# Minibinder mutations against an Actinomyces TY-Chap domain

The target was the TY-Chap N-terminal domain-containing protein from Actinomyces.

Target sequence: MTASSPIDPADDGATTPAPLDDVVDRGSWQAFIPSLARYLEEAPVGTTILLAAPAPVVTEESVATRGGLRSWLRRGPKRTPSPEVPGLVLLRRGDGVEVDAPVLDAAGRVLLSADACDELGLLGWSREEDLLRRLVPEAGAAAEAVTRALIEILRVSHPADLDHLVTLAG

Starting binder sequence: MSAEERRRRLEALRREVDAFERAWRRRRRRGEEFRLDEELLDELIRAYGYDNPEEFYRDAREVMSQPLLRLFLEKVFEQMAR

Here is the predicted structure of the unmutated complex.
Amino acid sequence: MTASSPIDPADDGATTPAPLDDVVDRGSWQAFIPSLARYLEEAPVGTTILLAAPAPVVTEESVATRGGLRSWLRRGPKRTPSPEVPGLVLLRRGDGVEVDAPVLDAAGRVLLSADACDELGLLGWSREEDLLRRLVPEAGAAAEAVTRALIEILRVSHPADLDHLVTLAG
Amino acid sequence: MSAEERRRRLEALRREVDAFERAWRRRRRRGEEFRLDEELLDELIRAYGYDNPEEFYRDAREVMSQPLLRLFLEKVFEQMAR
Repeated sequence: MTASSPIDPADDGATTPAPLDDVVDRGSWQAFIPSLARYLEEAPVGTTILLAAPAPVVTEESVATRGGLRSWLRRGPKRTPSPEVPGLVLLRRGDGVEVDAPVLDAAGRVLLSADACDELGLLGWSREEDLLRRLVPEAGAAAEAVTRALIEILRVSHPADLDHLVTLAG
Repeated sequence: MSAEERRRRLEALRREVDAFERAWRRRRRRGEEFRLDEELLDELIRAYGYDNPEEFYRDAREVMSQPLLRLFLEKVFEQMAR
């Protein structure tokens, strides 16, 4: 019989959410979705989660090929791929789960290609400057939306490849 | 606090952030798990003499280049400011 779970004390107004790996099963995408949904359902409002892909998804080729026949119409600075990894930040709100994906790094280099942004737009994400955002009212649907973005857009092969960070602001 | 003192604190924080980002990239290349948790944030606030999380967040924004960490901290500190 396990004697204690030091991170699961009885309701004391905790300022520390449960560690992600105590609840979320990263053994497969099929296990990830329902366990992430459970984590999000139980997360206190204000809980913030970082999920980082293991590698960049934008290359010099993918940035350049967007130009096509209309590339000569673009007068802006040359865009370059970011060396940083892309990912998602989730925020547990009272009205659902906010999912945010940065499009550019701090230097203006590309984390998500224009095509990736378009695909997320078709999936219901809205563009707010250099951020793509989706508010999902239900935790189950949020887990599905997050997983779809991780697989299809961020090209994450296995949920064990993710880096994560969780905190709750006091 | 003087501007010079604040600048020295920013440089110390910059070194810590740079070391963290290098360690994160190195572990990813090896396939090793590397976790960043709230205890690290609390340790940074205490170790570098910040009076409150808002002051820490303001300085961290100036030195942090990793876009996910930057966005994560922004969300966390927006919750604290309420």

All structures and binding effects described here are model predictions, and experiments might show otherwise.

Design 1. The starting binder served as the first template and received two mutations, R to D at loop position 35 and K to V at position 75 in helix 4. Predicted affinity was essentially unchanged. R35 had formed a salt bridge with target D21, whereas D35 made no steady contact. K75 had paired with target E98 and D100 while lying near the like-charged R133, and V75 instead packed against target T48, V89 and L91. The added packing and relief of repulsion may have offset the lost salt bridges, although the two mutations could not be assessed separately. Neither was retained.

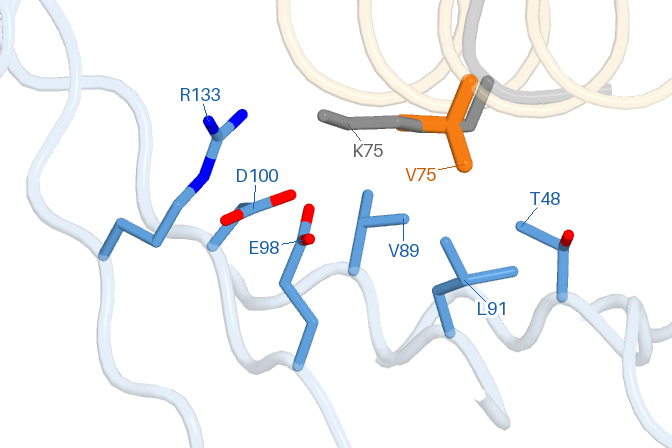
K to V at binder position 75, with the old side chain in gray, the new one in orange, and target T48, V89, L91, E98, D100 and R133 in blue. Dashes in these pictures mark polar contacts in a single prediction; the text goes by what most predictions agree on, which may be fewer bonds.

Design 2. Mutating D to R at position 42, in helix 2, gave higher predicted affinity. Neither residue touched the target consistently. Elsewhere, binder E33 gained packing against target P19, while binder R28 lost its contacts with target P54 and binder Q79 left target L91. These shifts did not clearly explain the gain. One possibility is that a positive charge suited the acid-rich target better at long range. This design became the template.

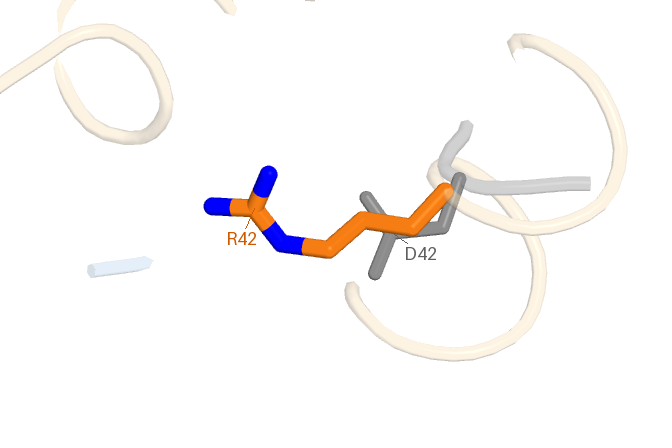
D to R at binder position 42, with the old binder laid onto the new pose and no target residue near enough to draw.

Design 3. E to L at position 38, in helix 2, was combined with P to V at position 67, in helix 4. Predicted affinity was far lower, and the binder could not be placed on the target with confidence. In the template, E38 had rested against target A169 and hydrogen-bonded to the backbone of G170, while P67 had packed against target E84, D105 and L111. A leucine side chain cannot form hydrogen bonds, and valine is less suited than proline to starting a helix. Either change could have been responsible, and the template was kept.

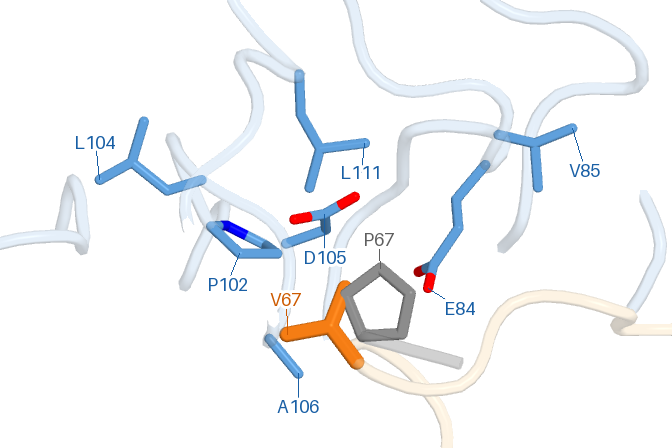
P to V at binder position 67, shown with target E84, V85, P102, L104, D105, A106 and L111.

Design 4. With D changed to R at loop position 37, predicted affinity was higher. D37 had only grazed target T167, and R37 had no persistent partner. In helix 4, binder Q79 gained packing against target L91 and A169, while binder M80 lost contact with A169. As at position 42, an acid had been replaced by arginine without forming a direct contact, which was consistent with a general charge effect but did not establish one. The mutation was carried forward, giving a template with both R37 and R42.

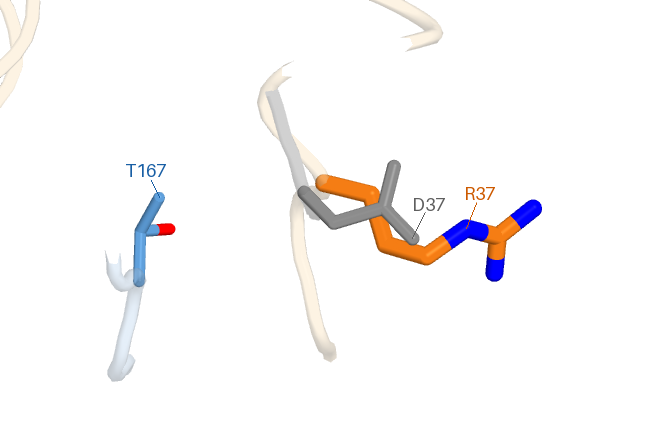
D to R at binder position 37, shown with target T167.

Design 5. The next mutation, L to P at loop position 36, led to much lower predicted affinity. The backbone of L36 had hydrogen-bonded to T167, in a strand near the target's C terminus, and P36 made no lasting contact. The neighbouring binder residues R35 and E38 also lost their hydrogen bonds to the backbones of target P17 and G170, respectively, and binder F72 no longer packed against target V166. Proline lacks an amide hydrogen and restricts the backbone, so it probably kept the loop from lying along this strand. It was not retained.

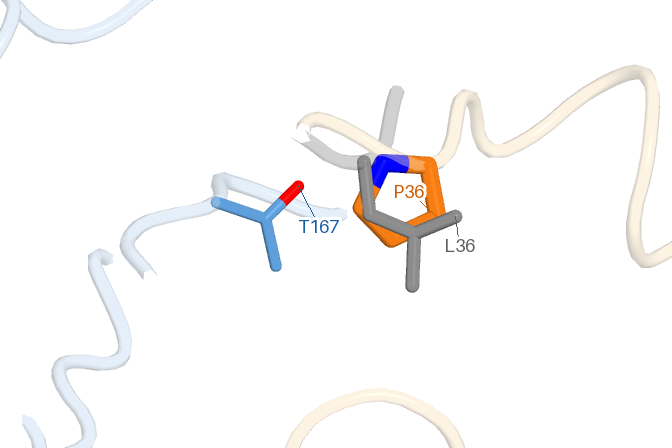
L to P at binder position 36, shown with target T167.

Design 6. This design carried E to R at loop position 33 and K to P at position 75 in helix 4. Predicted affinity fell far below that of the template, and the binder shifted on the target. E33 had packed against target P19 and H164, but R33 found no steady partner. P75 gave up the salt bridges to target E98 and D100 and only brushed T48, L91 and A169. Binder residues 35, 36 and 38 lost contacts as well. Since design 1 had tolerated the loss of the same salt bridges, distortion of helix 4 by proline was a plausible cause, although a contribution from R33 could not be excluded. Both mutations were dropped.

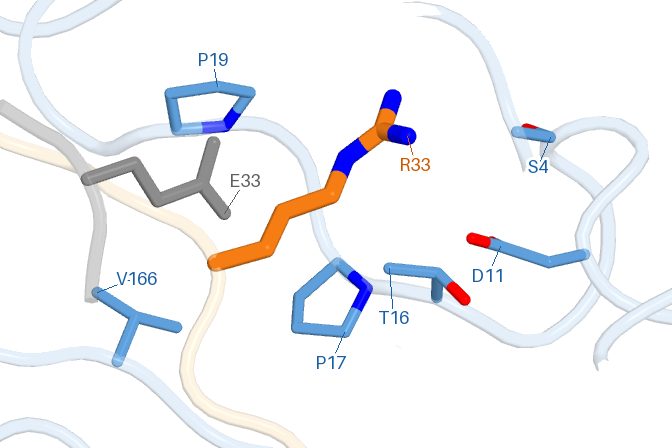
E to R at binder position 33, with the old binder laid onto the new pose, shown with target S4, D11, T16, P17, P19 and V166.

Design 7. Changing F to Y at position 72, in helix 4, left predicted affinity about the same. F72 had lain across the target's strands, contacting T48, I49, L50, L165, V166 and T167. Y72 preserved the packing against T48, I49, L50 and L165 and added hydrogen bonds to the backbone of V166 and to both the backbone and side chain of T167. These bonds may only have repaid the cost of removing the hydroxyl group from water. The template kept F72.

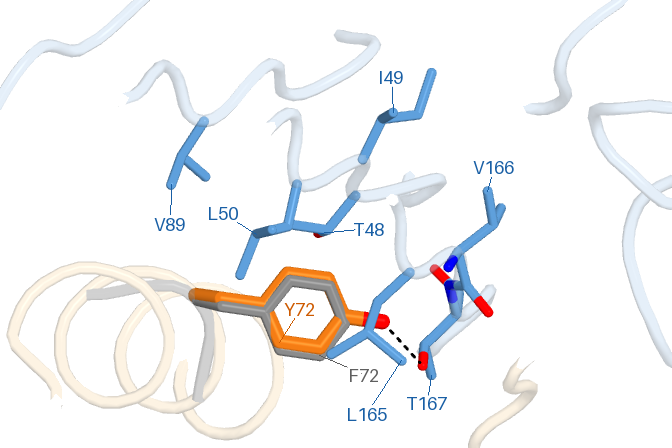
F to Y at binder position 72, shown with target T48, I49, L50, V89, L165, V166 and T167.

Design 8. L to V at loop position 36 was paired with Q to E at position 79 in helix 4. The result was a much lower predicted affinity. V36 preserved the backbone hydrogen bond to target T167 and also packed against that residue. Q79 had packed against target G46, L91 and A169, whereas E79 retained only G46 and L91. Placing a charge against this largely nonpolar patch might have been costly, but this design alone could not distinguish the two mutations. The template was unchanged.

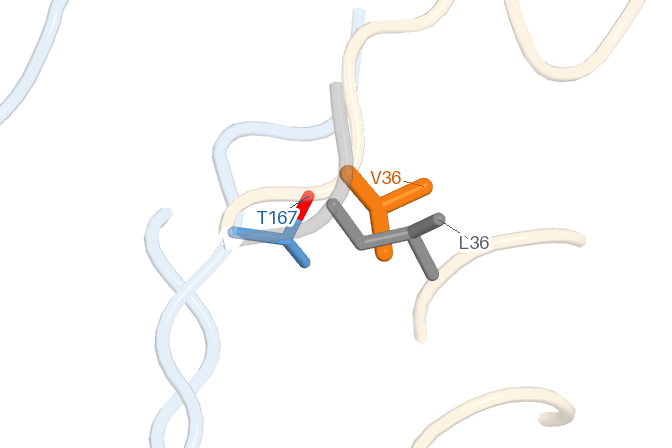
L to V at binder position 36, shown with target T167.

Design 9. S to E at position 65, in the loop before helix 4, was tested together with Q to E at position 79. Predicted affinity was again far lower than for the template. S65 had made marginal contact with target E84, and E65 was similarly peripheral, grazing E84 and A106. E79 once more lost the packing against target A169. Because designs 8 and 9 shared E79, it was the likelier cause of both losses, though it had not been isolated. Neither mutation was adopted.

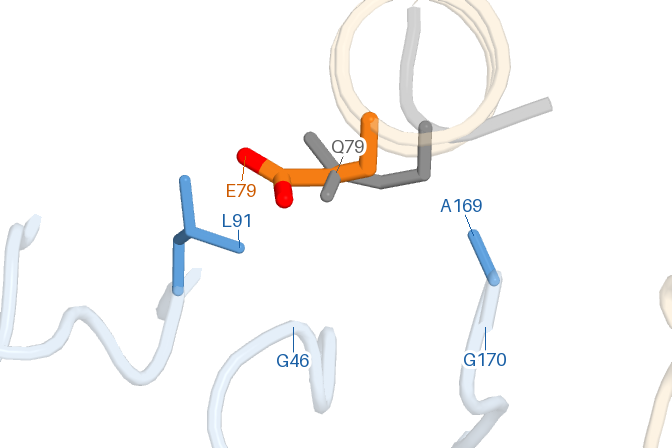
Q to E at binder position 79, shown with target G46, L91, A169 and G170.

Design 10. The mutations were E to D at position 38 in helix 2 and L to N at position 68 in helix 4. Together they gave a far lower predicted affinity. D38 kept the packing against target A169 and the hydrogen bond to the G170 backbone. L68 had filled a hydrophobic site formed by target L50, A52, V85, P86, G87 and P102. N68 packed only against L50 and G87, and hydrogen-bonded to the backbones of V85, P86 and G87. Those bonds may have been a poor substitute for buried leucine, but the loss could not be assigned to position 68 alone. The design was set aside.

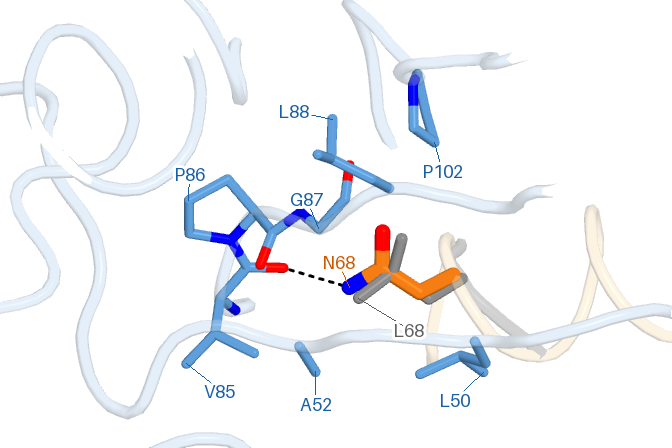
L to N at binder position 68, shown with target L50, A52, V85, P86, G87, L88 and P102.

Design 11. L to V at loop position 36 was combined with Q to D at position 66, just before helix 4. Predicted affinity was higher. V36 maintained the backbone hydrogen bond to target T167 and added packing against L165, and binder W24 gained packing against target D163, H164 and L165. Valine favors an extended backbone and may have helped seat the loop along this strand. Q66 had scarcely touched target E84, and D66 placed a like charge near it, which offered no obvious benefit. Aspartate can, however, stabilize the start of a helix. Neither mutation could be credited individually, and both entered the template.

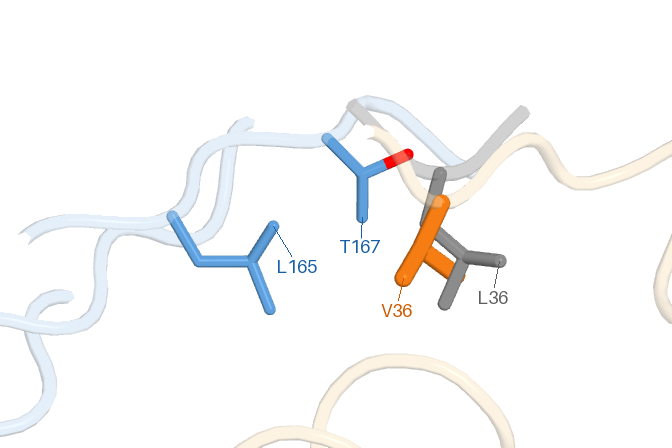
L to V at binder position 36, shown with target L165 and T167.

Design 12. On its own, S to E at loop position 65 produced no appreciable change in predicted affinity. Both side chains made only glancing contact with target E84 and A106, so this position appeared to contribute little to the interface. The result also suggested that E65 had not caused the loss in design 9. S65 remained in the template.

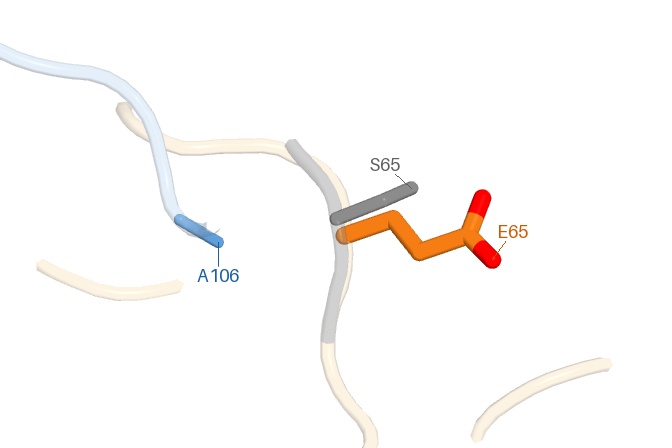
S to E at binder position 65, shown with target A106.

Design 13. When Q to E at position 79 in helix 4 was the only mutation, predicted affinity was far lower. E79 packed against target G46, L91 and A169, just as Q79 had, and binder V36 even gained a backbone hydrogen bond with target V166. The loss of A169 contact in designs 8 and 9 was therefore unlikely to be the main problem. Glutamate and glutamine are nearly the same shape, so the results pointed to the charge, which is costly to shield from water against a nonpolar surface. Q79 was kept.

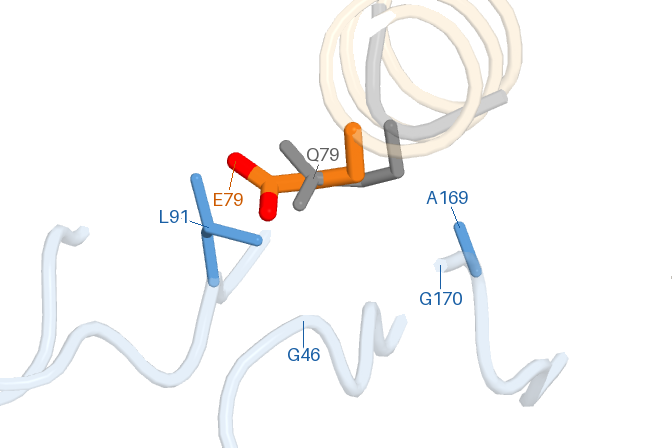
Q to E at binder position 79, shown with target G46, L91, A169 and G170.

Design 14. Predicted affinity was lower after mutation of E to S at position 38 in helix 2. Like glutamate, serine packed against target A169 and hydrogen-bonded to the backbone of G170. Nearby, binder Q79 lost its packing against A169, while binder V36 gained packing against target T167. The smaller side chain may have supported the target's C terminus less well, but the contacts gave no clear explanation. The template retained E38.

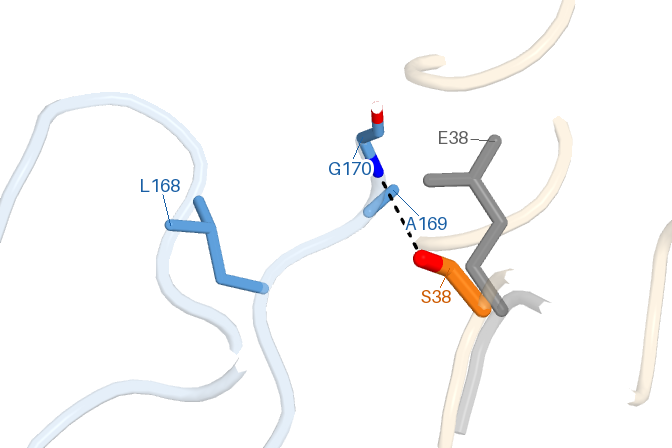
E to S at binder position 38, shown with target L168, A169 and G170.

Design 15. E to D at loop position 33 resulted in lower predicted affinity. E33 had packed against P19, in the target's N-terminal loop region. The shorter D33 lost this contact and formed a hydrogen bond with target H164 instead. Because the charge was unchanged, the reach of glutamate and its packing against P19 were probably worth more than the new bond. The mutation was not carried forward.

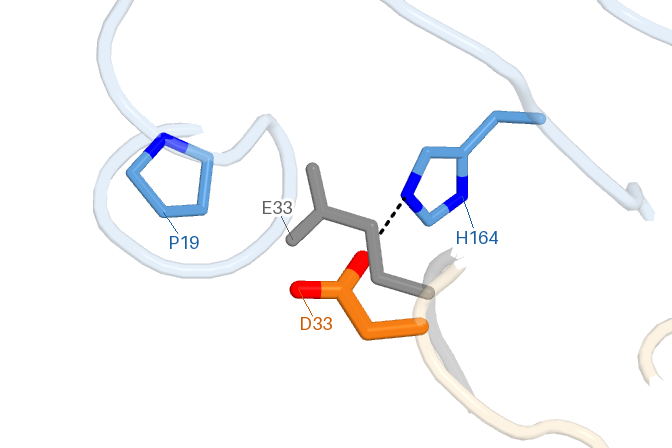
E to D at binder position 33, shown with target P19 and H164.

Design 16. As a single mutation, E to D at position 38 in helix 2 gave much lower predicted affinity. D38 still packed against target A169 but lost the hydrogen bond to the G170 backbone. That bond had survived in designs 10 and 14, which also scored below their templates, so its loss was at most a partial explanation. Length alone did not account for the results either, since the smaller serine had cost less. Aspartate may have held its charge in a less favorable place. This result also meant that D38 could have explained the loss in design 10, leaving the effect of N68 unresolved. E38 was kept.

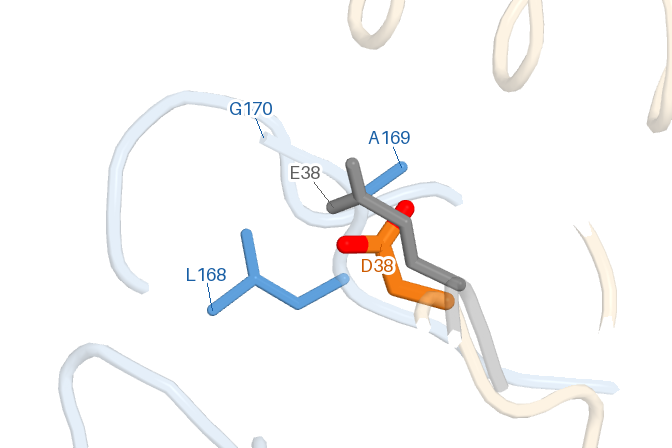
E to D at binder position 38, shown with target L168, A169 and G170.

The best design overall was design 11, which carried L to V at position 36, D to R at positions 37 and 42, and Q to D at position 66. Its predicted affinity was far higher than that of the starting binder, and its interface was modelled with confidence.

Final binder sequence: MSAEERRRRLEALRREVDAFERAWRRRRRRGEEFRVREELLRELIRAYGYDNPEEFYRDAREVMSDPLLRLFLEKVFEQMAR

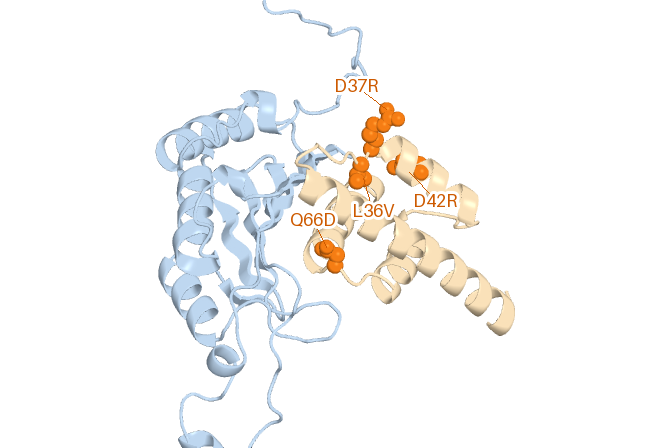
The final complex, with the target in pale blue, the binder in pale orange, and side chains that differ from the start as orange spheres.

Taken together, the predictions favored a binder whose helix 4 laid nonpolar side chains across the target's strands and adjoining loops. Binder P67 packed near target L111, L68 against L50, A52 and P102, L71 against V89 and L131, and F72 and V76 around T48 and T167. Binder W24 added packing against target L50 and L165. Of these positions, only 72 was varied alone, and it accepted either phenylalanine or tyrosine. Binder K75 paired with target E98 and D100, although valine was tolerated there alongside a second mutation. Position 79 favored neutral glutamine over glutamate.

Along the target's C-terminal strand, the predictions favored a residue at binder position 36 that preserved the backbone hydrogen bond to T167, as leucine and valine did. Glutamate was preferred at position 38, beside target A169 and G170, and at position 33, beside target P19. Away from direct contact, arginine was favored over aspartate at positions 37 and 42. The changes to avoid, on these predictions, were proline at position 36 and probably within helix 4, a negative charge at position 79, and shorter replacements for the glutamates at positions 33 and 38.